# Designing a nanobody against elongation factor 1-beta

The target is elongation factor 1-beta from Sulfurisphaera tokodaii: MTDVLVVVKVFPESDEVNLDNLYEEIGKKLPAGYKLVRKETEPIAYGLKALIAYVQMPENVEGGTDTLEEIINSIQGVSHAEVVGITRLGF

The starting binder is a nanobody: QLQLVESGGGLVQAGGSMRLSCAASGSISRGPYGWHRQAPGKQRELVAAIGVLTIQYDDSVKGRFTISRDNTKNTVYLQMNSLKVEDTAVYYCARLLLRRGRAKEYWGQGTQVTVSS

In silico complex, binder last:
């Protein structure tokens, strides 16, 4: 089964959102077969930062990355989450 | 529609103080604001930024300038103390809005600050 690495950019609603806690919350809500791999932060402006979450998931899931985006967008403190990259793992 | 109006600029002697105000037309108080300045012939630079929990200052103004907000008036302030001639610039207030995953800056018209020696 072929996995993909999905890069999700997550915009918090404000600097009140702890990005480490947000990352952990994402992990708790992921379906079976999905795995958080790593995180990064990226400055937006004025001290506000985005969370960059790297999620490994099966390539052939119904709806592609839509479910992942819906899960992350449902988390309290998330203004918006969007997939910004997908990389196939292996051959 | 968000609108920002700066006020409080003018002429002040070196060593003096001045307070700038940035009144916002919207009631969105939780987003971050920035004060910027642009001196003649120079690029616009961020001077101070304020979020809900965090405040940042450029090194050139740290200890002299204080950014603050009054959410009940939808107003952000820049208190400028110990002013120097090199602080002379047009000062701009900006607000970051996050809409549908996009970060967009909204700018005021600017207010002139002139520091005389």
């Amino acid at each position: 089964m072929t996995d993909v690495l999905v890069v999700v950019k997550v915009f918090p609603e404000s600097d009140e959102v702890n990005l480490d806690n947000l990352y952990e919350e994402i992990g708790k809500k992921l379906p079976a077969g999905y795995k958080l791999v790593r995180k990064e932060t990226e400055p937006i402006a004025y001290g506000l930062k985005a969370l960059i979450a790297y999620v490994q998931m099966p390539e052939n899931v119904e709806g592609g990355t839509d479910t992942l985006e819906e899960i992350i967008n449902s988390i309290q403190g998330v203004s918006h989450a969007e997939v910004v990259g997908i990389t196939r793992l292996g051959f | 529609q968000l609108q920002l109006v700066e006020s409080g600029g003018g002429l002040v002697q070196a060593g003096g103080s001045m307070r700038l105000s940035c009144a916002a037309s919207g009631s969105i108080s939780r987003g971050p604001y920035g004060w910027h300045r642009q001196a003649p012939g120079k690029q616009r630079e961020l001077v101070a930024a304020i979020g809900v929990l965090t405040i940042q200052y450029d090194d050139s103004v740290k200890g002299r300038f204080t950014i603050s907000r009054d959410n009940t008036k939808n107003t952000v302030y820049l208190q400028m103390n110990s002013l120097k001639v090199e602080d002379t610039a047009v000062y701009y207030c900006a607000r970051l809005l996050l809409r549908r995953g996009r970060a967009k800056e909204y700018w005021g018209q600017g207010t002139q600050v002139t520091v005389s020696s």

The site on the target combines strand residues, including Phe11, Ile44, Ala45 and Leu48, with two loops. One carries Tyr46, and the other the acidic Glu13, Asp15 and Glu16. At the start, binder Pro32, His36, Leu46, Ala49, Leu96 and Glu105 surround target Tyr46. The binder's CDR2 loop hydrogen-bonds to target Asp15, while CDR3 lies against the hydrophobic strand residues.

All structures and outcomes here are computed rather than measured, with each change judged from a model's prediction of the interface. Numbering runs sequentially along each chain and follows no antibody scheme. Mutations are always in the binder, as is any residue not marked as the target's. Each variant is built on the baseline, the best design so far, and compared with it.

1. Should we expect L53I with G101A to leave binding intact, or change it? Result: Leave it about intact, by prediction, so the starting design remains the baseline. Like leucine, Ile53 rests against target Asp15 and Glu16 and bonds to the aspartate through its backbone. Ala101 reaches target Phe11 and Glu82, which glycine only grazes, but the added contact brings no evident gain.

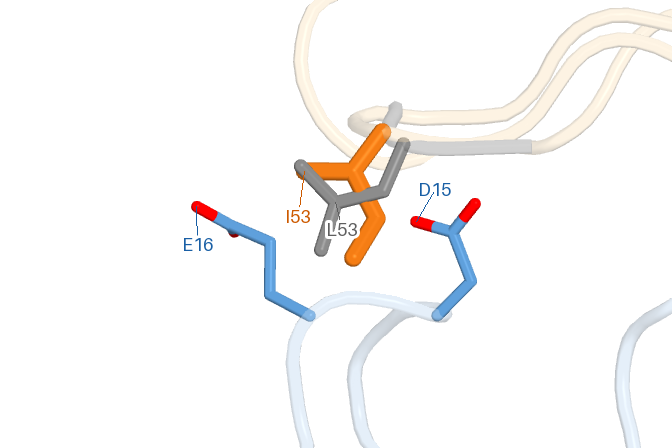
L53I beside target Asp15 and Glu16, with the old side chain in gray, the new one in orange and target residues in blue. Only one of the repeated predictions is pictured each time, with dashes for its possible hydrogen bonds; some don't hold up in repeat predictions, and the text doesn't count them.

2. Is the A49E and V52K variant predicted to bind better than the baseline, worse, or the same? Result: Far worse. Ala49 normally sits against target Tyr46 and Val52 against target Glu16, but now the model cannot place the binder reliably. Long, charged side chains may not fit these close contacts, though we cannot say which mutation does the damage.

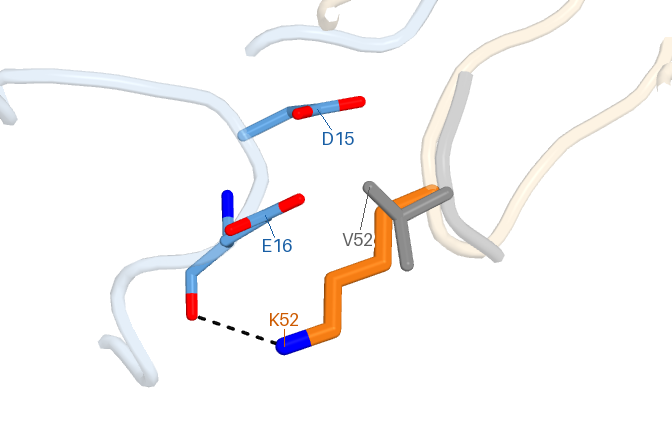
V52K near target Asp15 and Glu16, with the old binder superimposed on the new pose.

3. Is the R30Y and L53R variant worth synthesizing if we want tighter binding? Result: No, it is predicted to bind far worse. The mutations remove Arg30, which forms a salt bridge with target Glu16, and Leu53, which lies along the same loop. No dependable complex emerges to explain the loss, but placing arginine opposite an acidic loop evidently guarantees nothing.

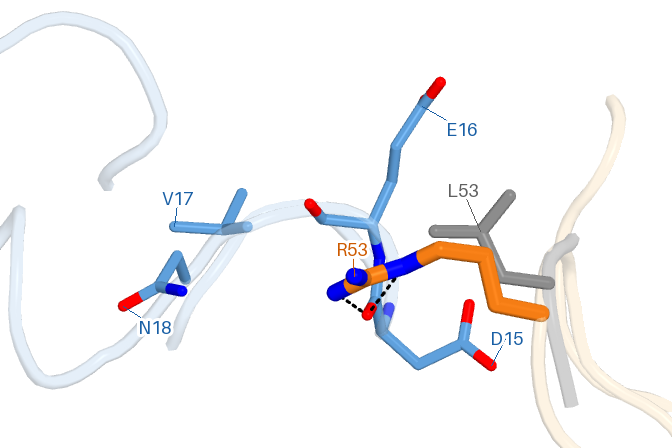
L53R with target Asp15, Glu16, Val17 and Asn18.

4. Should we prioritize P32S with Y33F when choosing binders to make? Result: Yes, predicted binding rises, and this becomes the baseline. Ser32 keeps proline's contact with target Tyr46, and position 33 still only brushes that ring. Elsewhere, Leu96 meets target Leu48 and Glu105 settles against target Tyr46, although Arg30 loses its salt bridge to target Glu16. The pair may work indirectly, letting neighbouring residues seat themselves better.

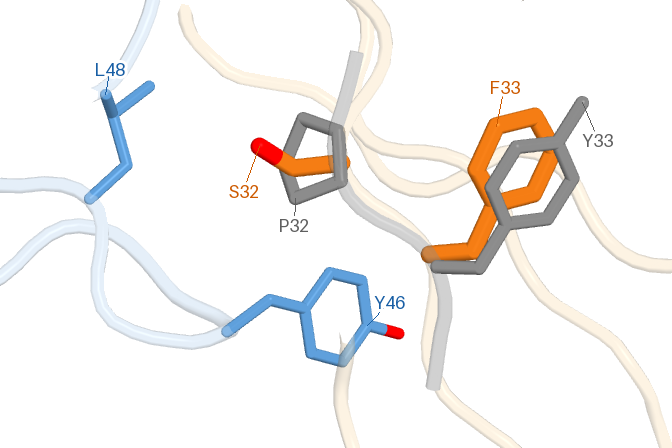
P32S and Y33F with target Tyr46 and Leu48.

5. How is predicted binding affected by L53I with E105L? Result: Positively, and both mutations join the baseline. Leu105 gives up glutamate's hydrogen bond to target Tyr46 but stays against the ring, and the Gly101 backbone gains a bond to target Glu82. Ile53 keeps leucine's contacts. Since L53I brings no gain in variant 1, E105L is the likelier contributor, perhaps because leucine is less costly to bury than a charge. Neither is tested alone, however.

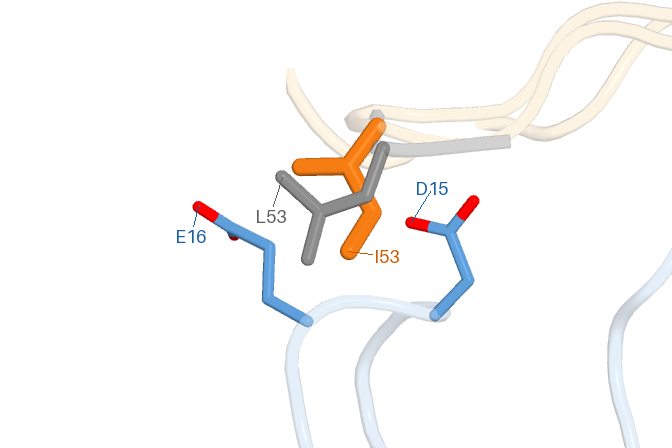
L53I alongside target Asp15 and Glu16.

6. Should we expect L98I with A103G to preserve binding, or change it? Result: Change it for the better, the model predicts, and both are carried forward. Ile98 keeps leucine's contacts with target Phe11 and Ile44 but leaves target Leu48. Position 103 hardly reaches target Ile44 either way, and Gly101 loses its bond to target Glu82. These contacts do not explain the improvement.

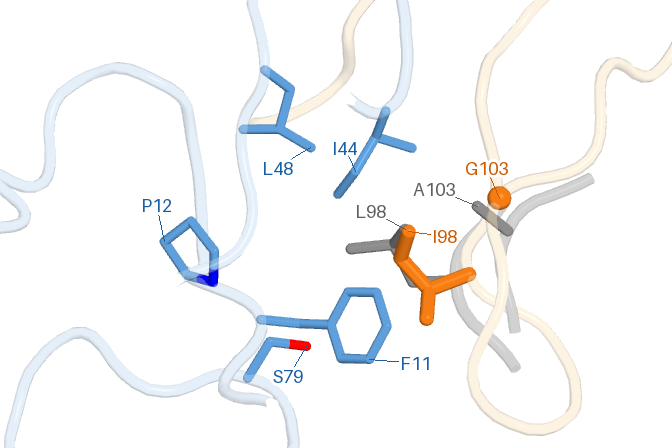
L98I and A103G with target Phe11, Pro12, Ile44, Leu48 and Ser79.

7. Is R30G with G101A better, worse, or the same for predicted binding? Result: About the same, so the baseline stands. By now Arg30 forms a salt bridge with target Glu13 and touches target Ser14, and glycine largely gives up both. Ala101 adds contact with target Phe11 and a backbone hydrogen bond to target Lys9. Either the changes offset each other or neither matters much.

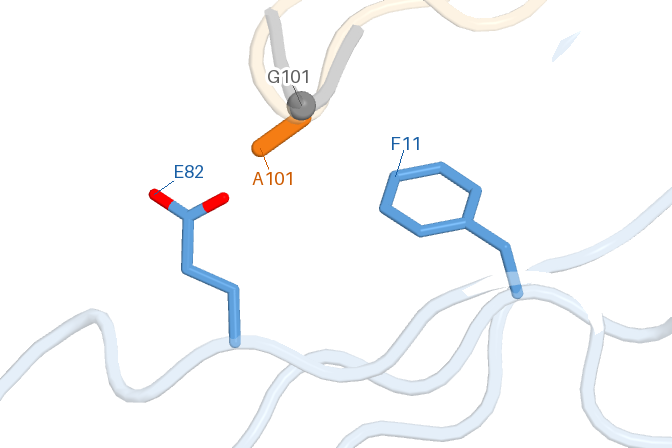
G101A with target Phe11 and Glu82.

8. If tighter binding is the goal, is I53L with I98G worth making? Result: No, it is expected to bind worse. Leu53 preserves the contacts with the acidic loop, but Gly98 has no side chain to lay against target Phe11 and Ile44. New hydrogen bonds, from Arg99 to target Ser79 and from Gln56 to target Gly47, do not compensate. Uncovering the hydrophobic patch is the likely cost.

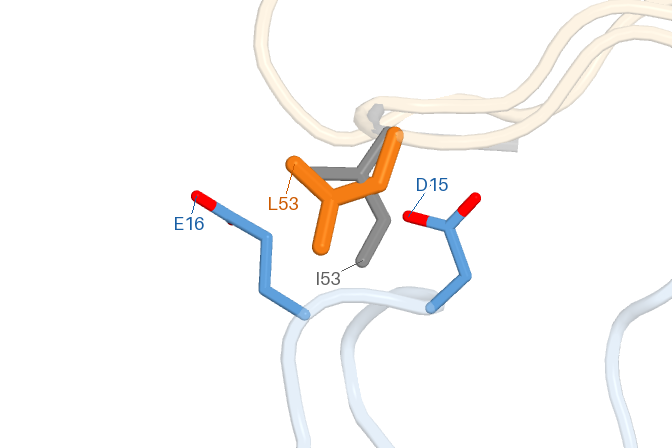
I53L beside target Asp15 and Glu16.

9. Does R30N with T54L deserve priority? Result: Not particularly; predicted binding is about unchanged, and neither mutation is kept. Asn30 still touches target Ser14 but loses the salt bridge to target Glu13, again suggesting that the bridge is dispensable. Leu54 trades threonine's side-chain hydrogen bond for contact with target Asp15 and Gly47. Its backbone bond to the aspartate survives, which may explain the tolerance.

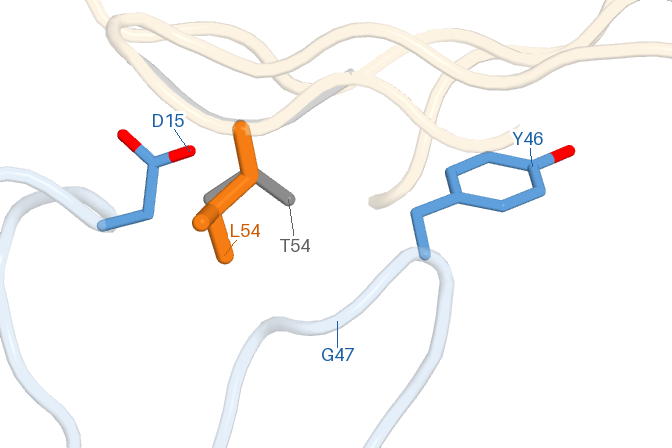
T54L with target Asp15, Tyr46 and Gly47.

10. How does modelled binding respond to V52N with I53R? Result: Negatively. Both positions keep their backbone bonds to target Asp15 and still touch target Glu16, but Arg53 no longer lies against the aspartate as isoleucine does. The backbone bonds therefore seem insufficient alone. Despite its charge, this loop may be better matched by compact nonpolar side chains.

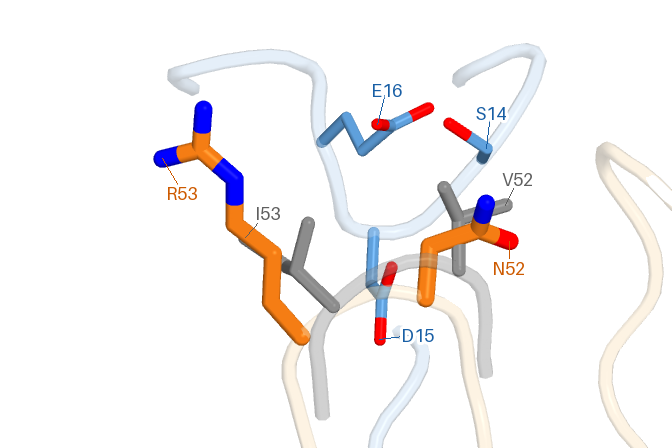
V52N and I53R with target Ser14, Asp15 and Glu16.

11. Would we expect F33W with G101Q to leave binding as it is? Result: No, the prediction is far worse. Trp33, like phenylalanine, scarcely meets target Tyr46, and Gln101 finds no stable partner where glycine skims the surface. Ser32 comes away from target Tyr46, and Ile98 exchanges target Ile44 for Leu48. Added bulk at either position may shift the binder, at a cost that new Gln56 contacts do not repay.

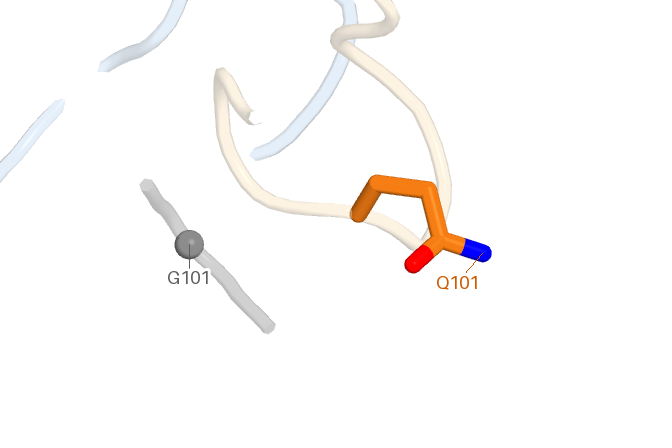
G101Q, with the old binder superimposed on the new pose and no target residue near enough to draw.

12. Does I53K with G103L come out better than the baseline, worse, or the same? Result: Worse in predicted binding. Lys53 keeps isoleucine's contacts without forming a salt bridge. Leu103 reaches target Phe11 and Ile44, where glycine contributes little, but Leu96 and Ile98 both lose target Ile44. The larger residue may displace its own neighbours, and the lysine may carry a separate cost.

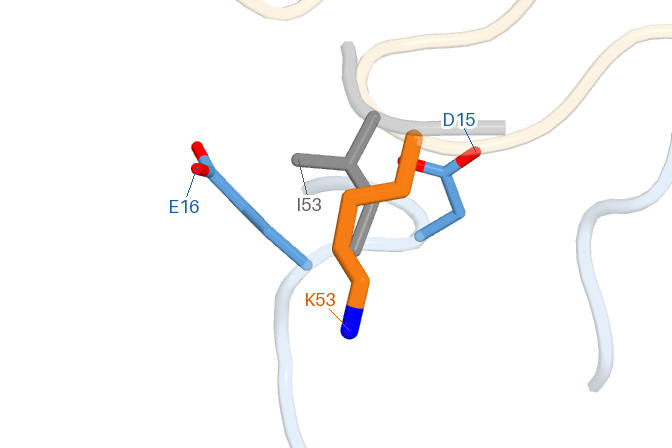
I53K beside target Asp15 and Glu16.

13. Is I53L with I98V worth synthesizing for tighter binding? Result: No, the model expects weaker binding. Leu53 again makes the same contacts as isoleucine. Val98, one carbon smaller than Ile98, keeps target Phe11 but touches target His80 instead of Ile44. Together with variant 8, this suggests that position 98 needs enough reach to span the patch, although both variants also carry I53L.

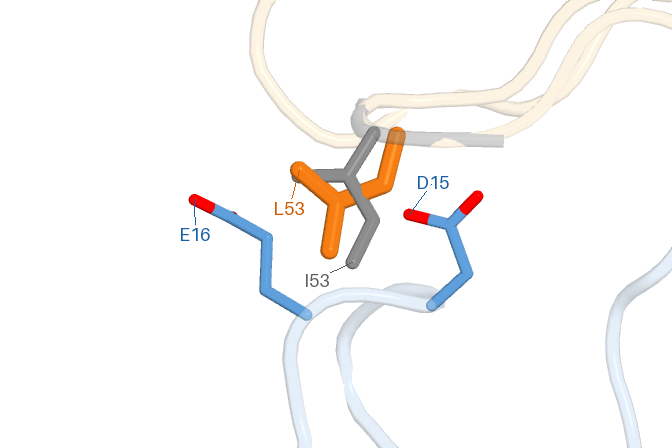
I53L alongside target Asp15 and Glu16.

14. Should G51K with T54N move up our order of synthesis? Result: No, move it down; predicted binding falls. Asn54 reproduces threonine's hydrogen bonding to target Asp15. Where glycine makes almost no contact, Lys51 presses against target Asp15 and Tyr46 and bonds to the tyrosine's backbone. Yet Ser32 loses target Tyr46 and Ile98 loses target Ile44, so filling this space may disturb the wider fit.

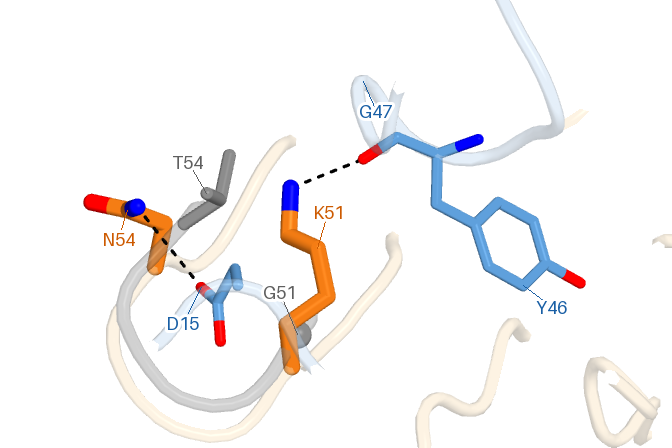
T54N and G51K with target Asp15, Tyr46 and Gly47.

15. How is predicted binding affected by G34W with I98L? Result: Very negatively, and the model finds no convincing arrangement of the complex. In the baseline, Gly34 lies just within reach of target Tyr46, and Ile98 covers target Phe11 and Ile44. Earlier baselines accommodate Leu98, so suspicion falls on tryptophan, which probably crowds the space the target tyrosine needs.

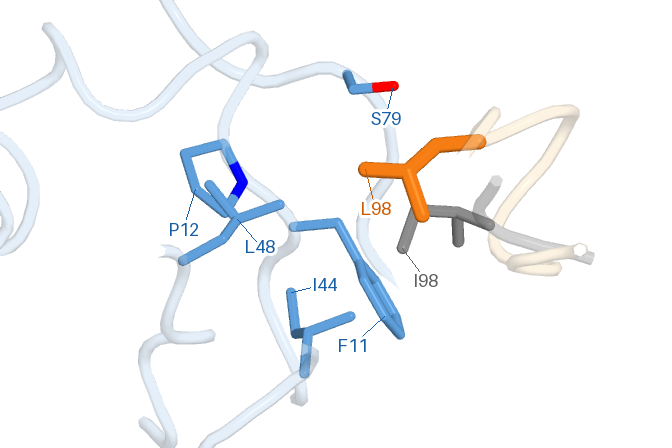
I98L with target Phe11, Pro12, Ile44, Leu48 and Ser79.

16. Should we expect G51Y with G103I to leave binding intact, or alter it? Result: Alter it for the worse, by prediction. Both glycines make little contact, whereas Tyr51 meets target Ser14, Asp15 and Leu48 and bonds to the backbone of target Glu13, and Ile103 meets target Ile44. However, Leu96 loses target Ile44 and Leu48, and Ser32 loses target Tyr46. As in variants 12 and 14, new contacts seem to come at the expense of more useful ones.

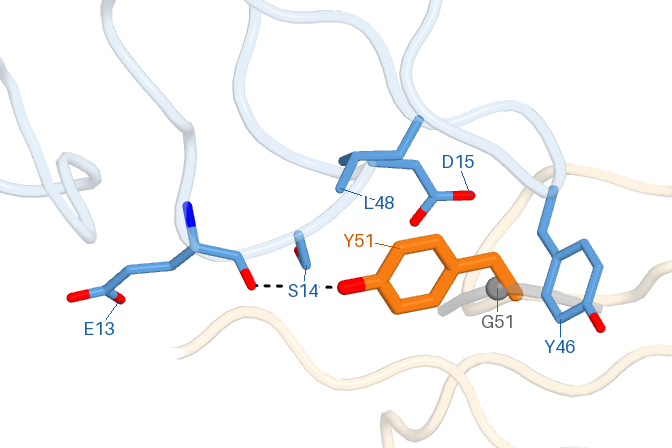
G51Y with target Glu13, Ser14, Asp15, Tyr46 and Leu48.

17. Is the R30G and I53R variant predicted to bind better, worse, or the same? Result: Worse. Gly30 gives up the salt bridge to target Glu13. Arg53 gains one to target Glu16 and keeps its backbone bond, but no longer rests against target Asp15. Because R30G is tolerated in variant 7, I53R is the likelier cause: an ion pair may be worth less here than isoleucine's close fit.

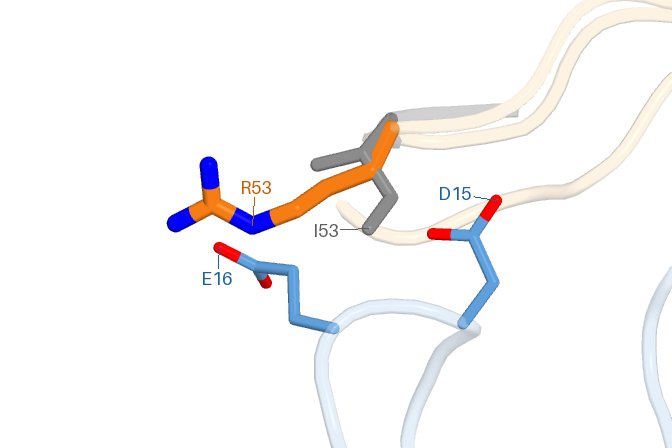
I53R beside target Asp15 and Glu16.

18. Would F33L with I53K be worth making for tighter binding? Result: No, it is predicted to bind worse. Leu33 remains as marginal to target Tyr46 as phenylalanine, and Lys53 retains isoleucine's contacts. Gln56 gains contacts with target Tyr46 and Gly47, while Ile98 slips off target Ile44. That loss also accompanies the changes to Phe33 in variant 11 and Ile53 in variant 12, so either mutation could be responsible.

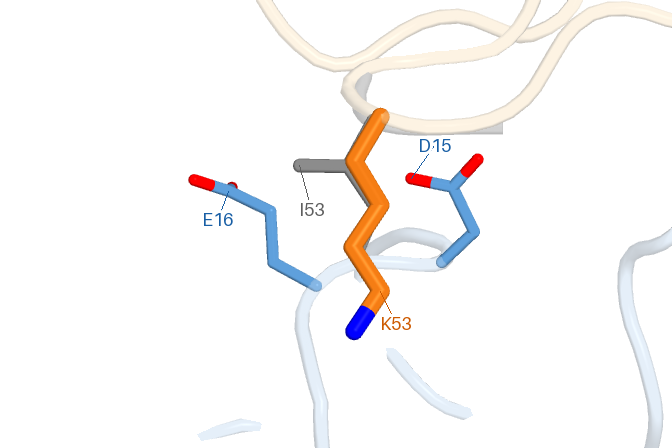
I53K alongside target Asp15 and Glu16.

The best design overall is variant 6, which carries P32S, Y33F, L53I, L98I, A103G and L105 in place of glutamate (E105L). Its interface is modelled with confidence, and its predicted binding is far better than that of the starting design.

Its sequence is: QLQLVESGGGLVQAGGSMRLSCAASGSISRGSFGWHRQAPGKQRELVAAIGVITIQYDDSVKGRFTISRDNTKNTVYLQMNSLKVEDTAVYYCARLLIRRGRGKLYWGQGTQVTVSS

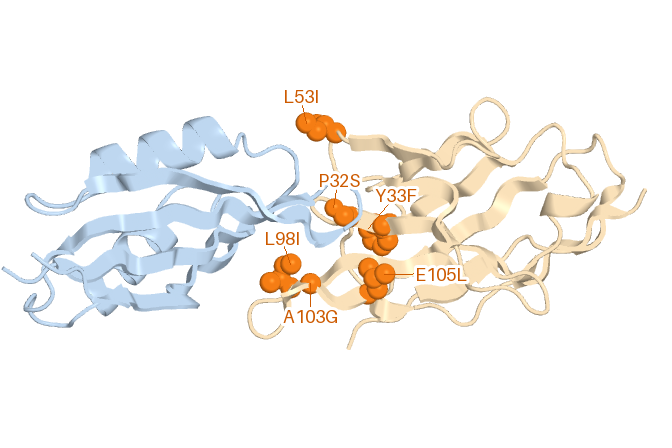
The final complex, with the target in pale blue, the binder in pale orange and side chains that differ from the start as orange spheres.

What, then, does this target want? The predictions favor a largely nonpolar pocket around target Tyr46, built from binder Ser32, His36, Leu46, Ala49, Leu96 and Leu105, with His36 supplying a hydrogen bond and Phe33 nearby. They favor aliphatic side chains over the target's strands, with Leu96 covering target Ile44, Ala45 and Leu48, and Ile98 spanning target Phe11 and Ile44. At the acidic loop, they favor backbone hydrogen bonds from binder positions 52 to 54 to target Asp15, with valine at 52 and isoleucine at 53. Position 30 and the side chain at 54 appear more forgiving.

The predictions disfavor lysine or arginine at 53, charged replacements at 49 and 52, a shorter side chain at 98, tryptophan or leucine at 33, and bulk in place of the glycines at 34, 51 and 103. Because the mutations come in pairs, each of these preferences is an inference. Taken together, they favor preserving the fit around target Tyr46 and Ile44 over adding contacts that disturb it.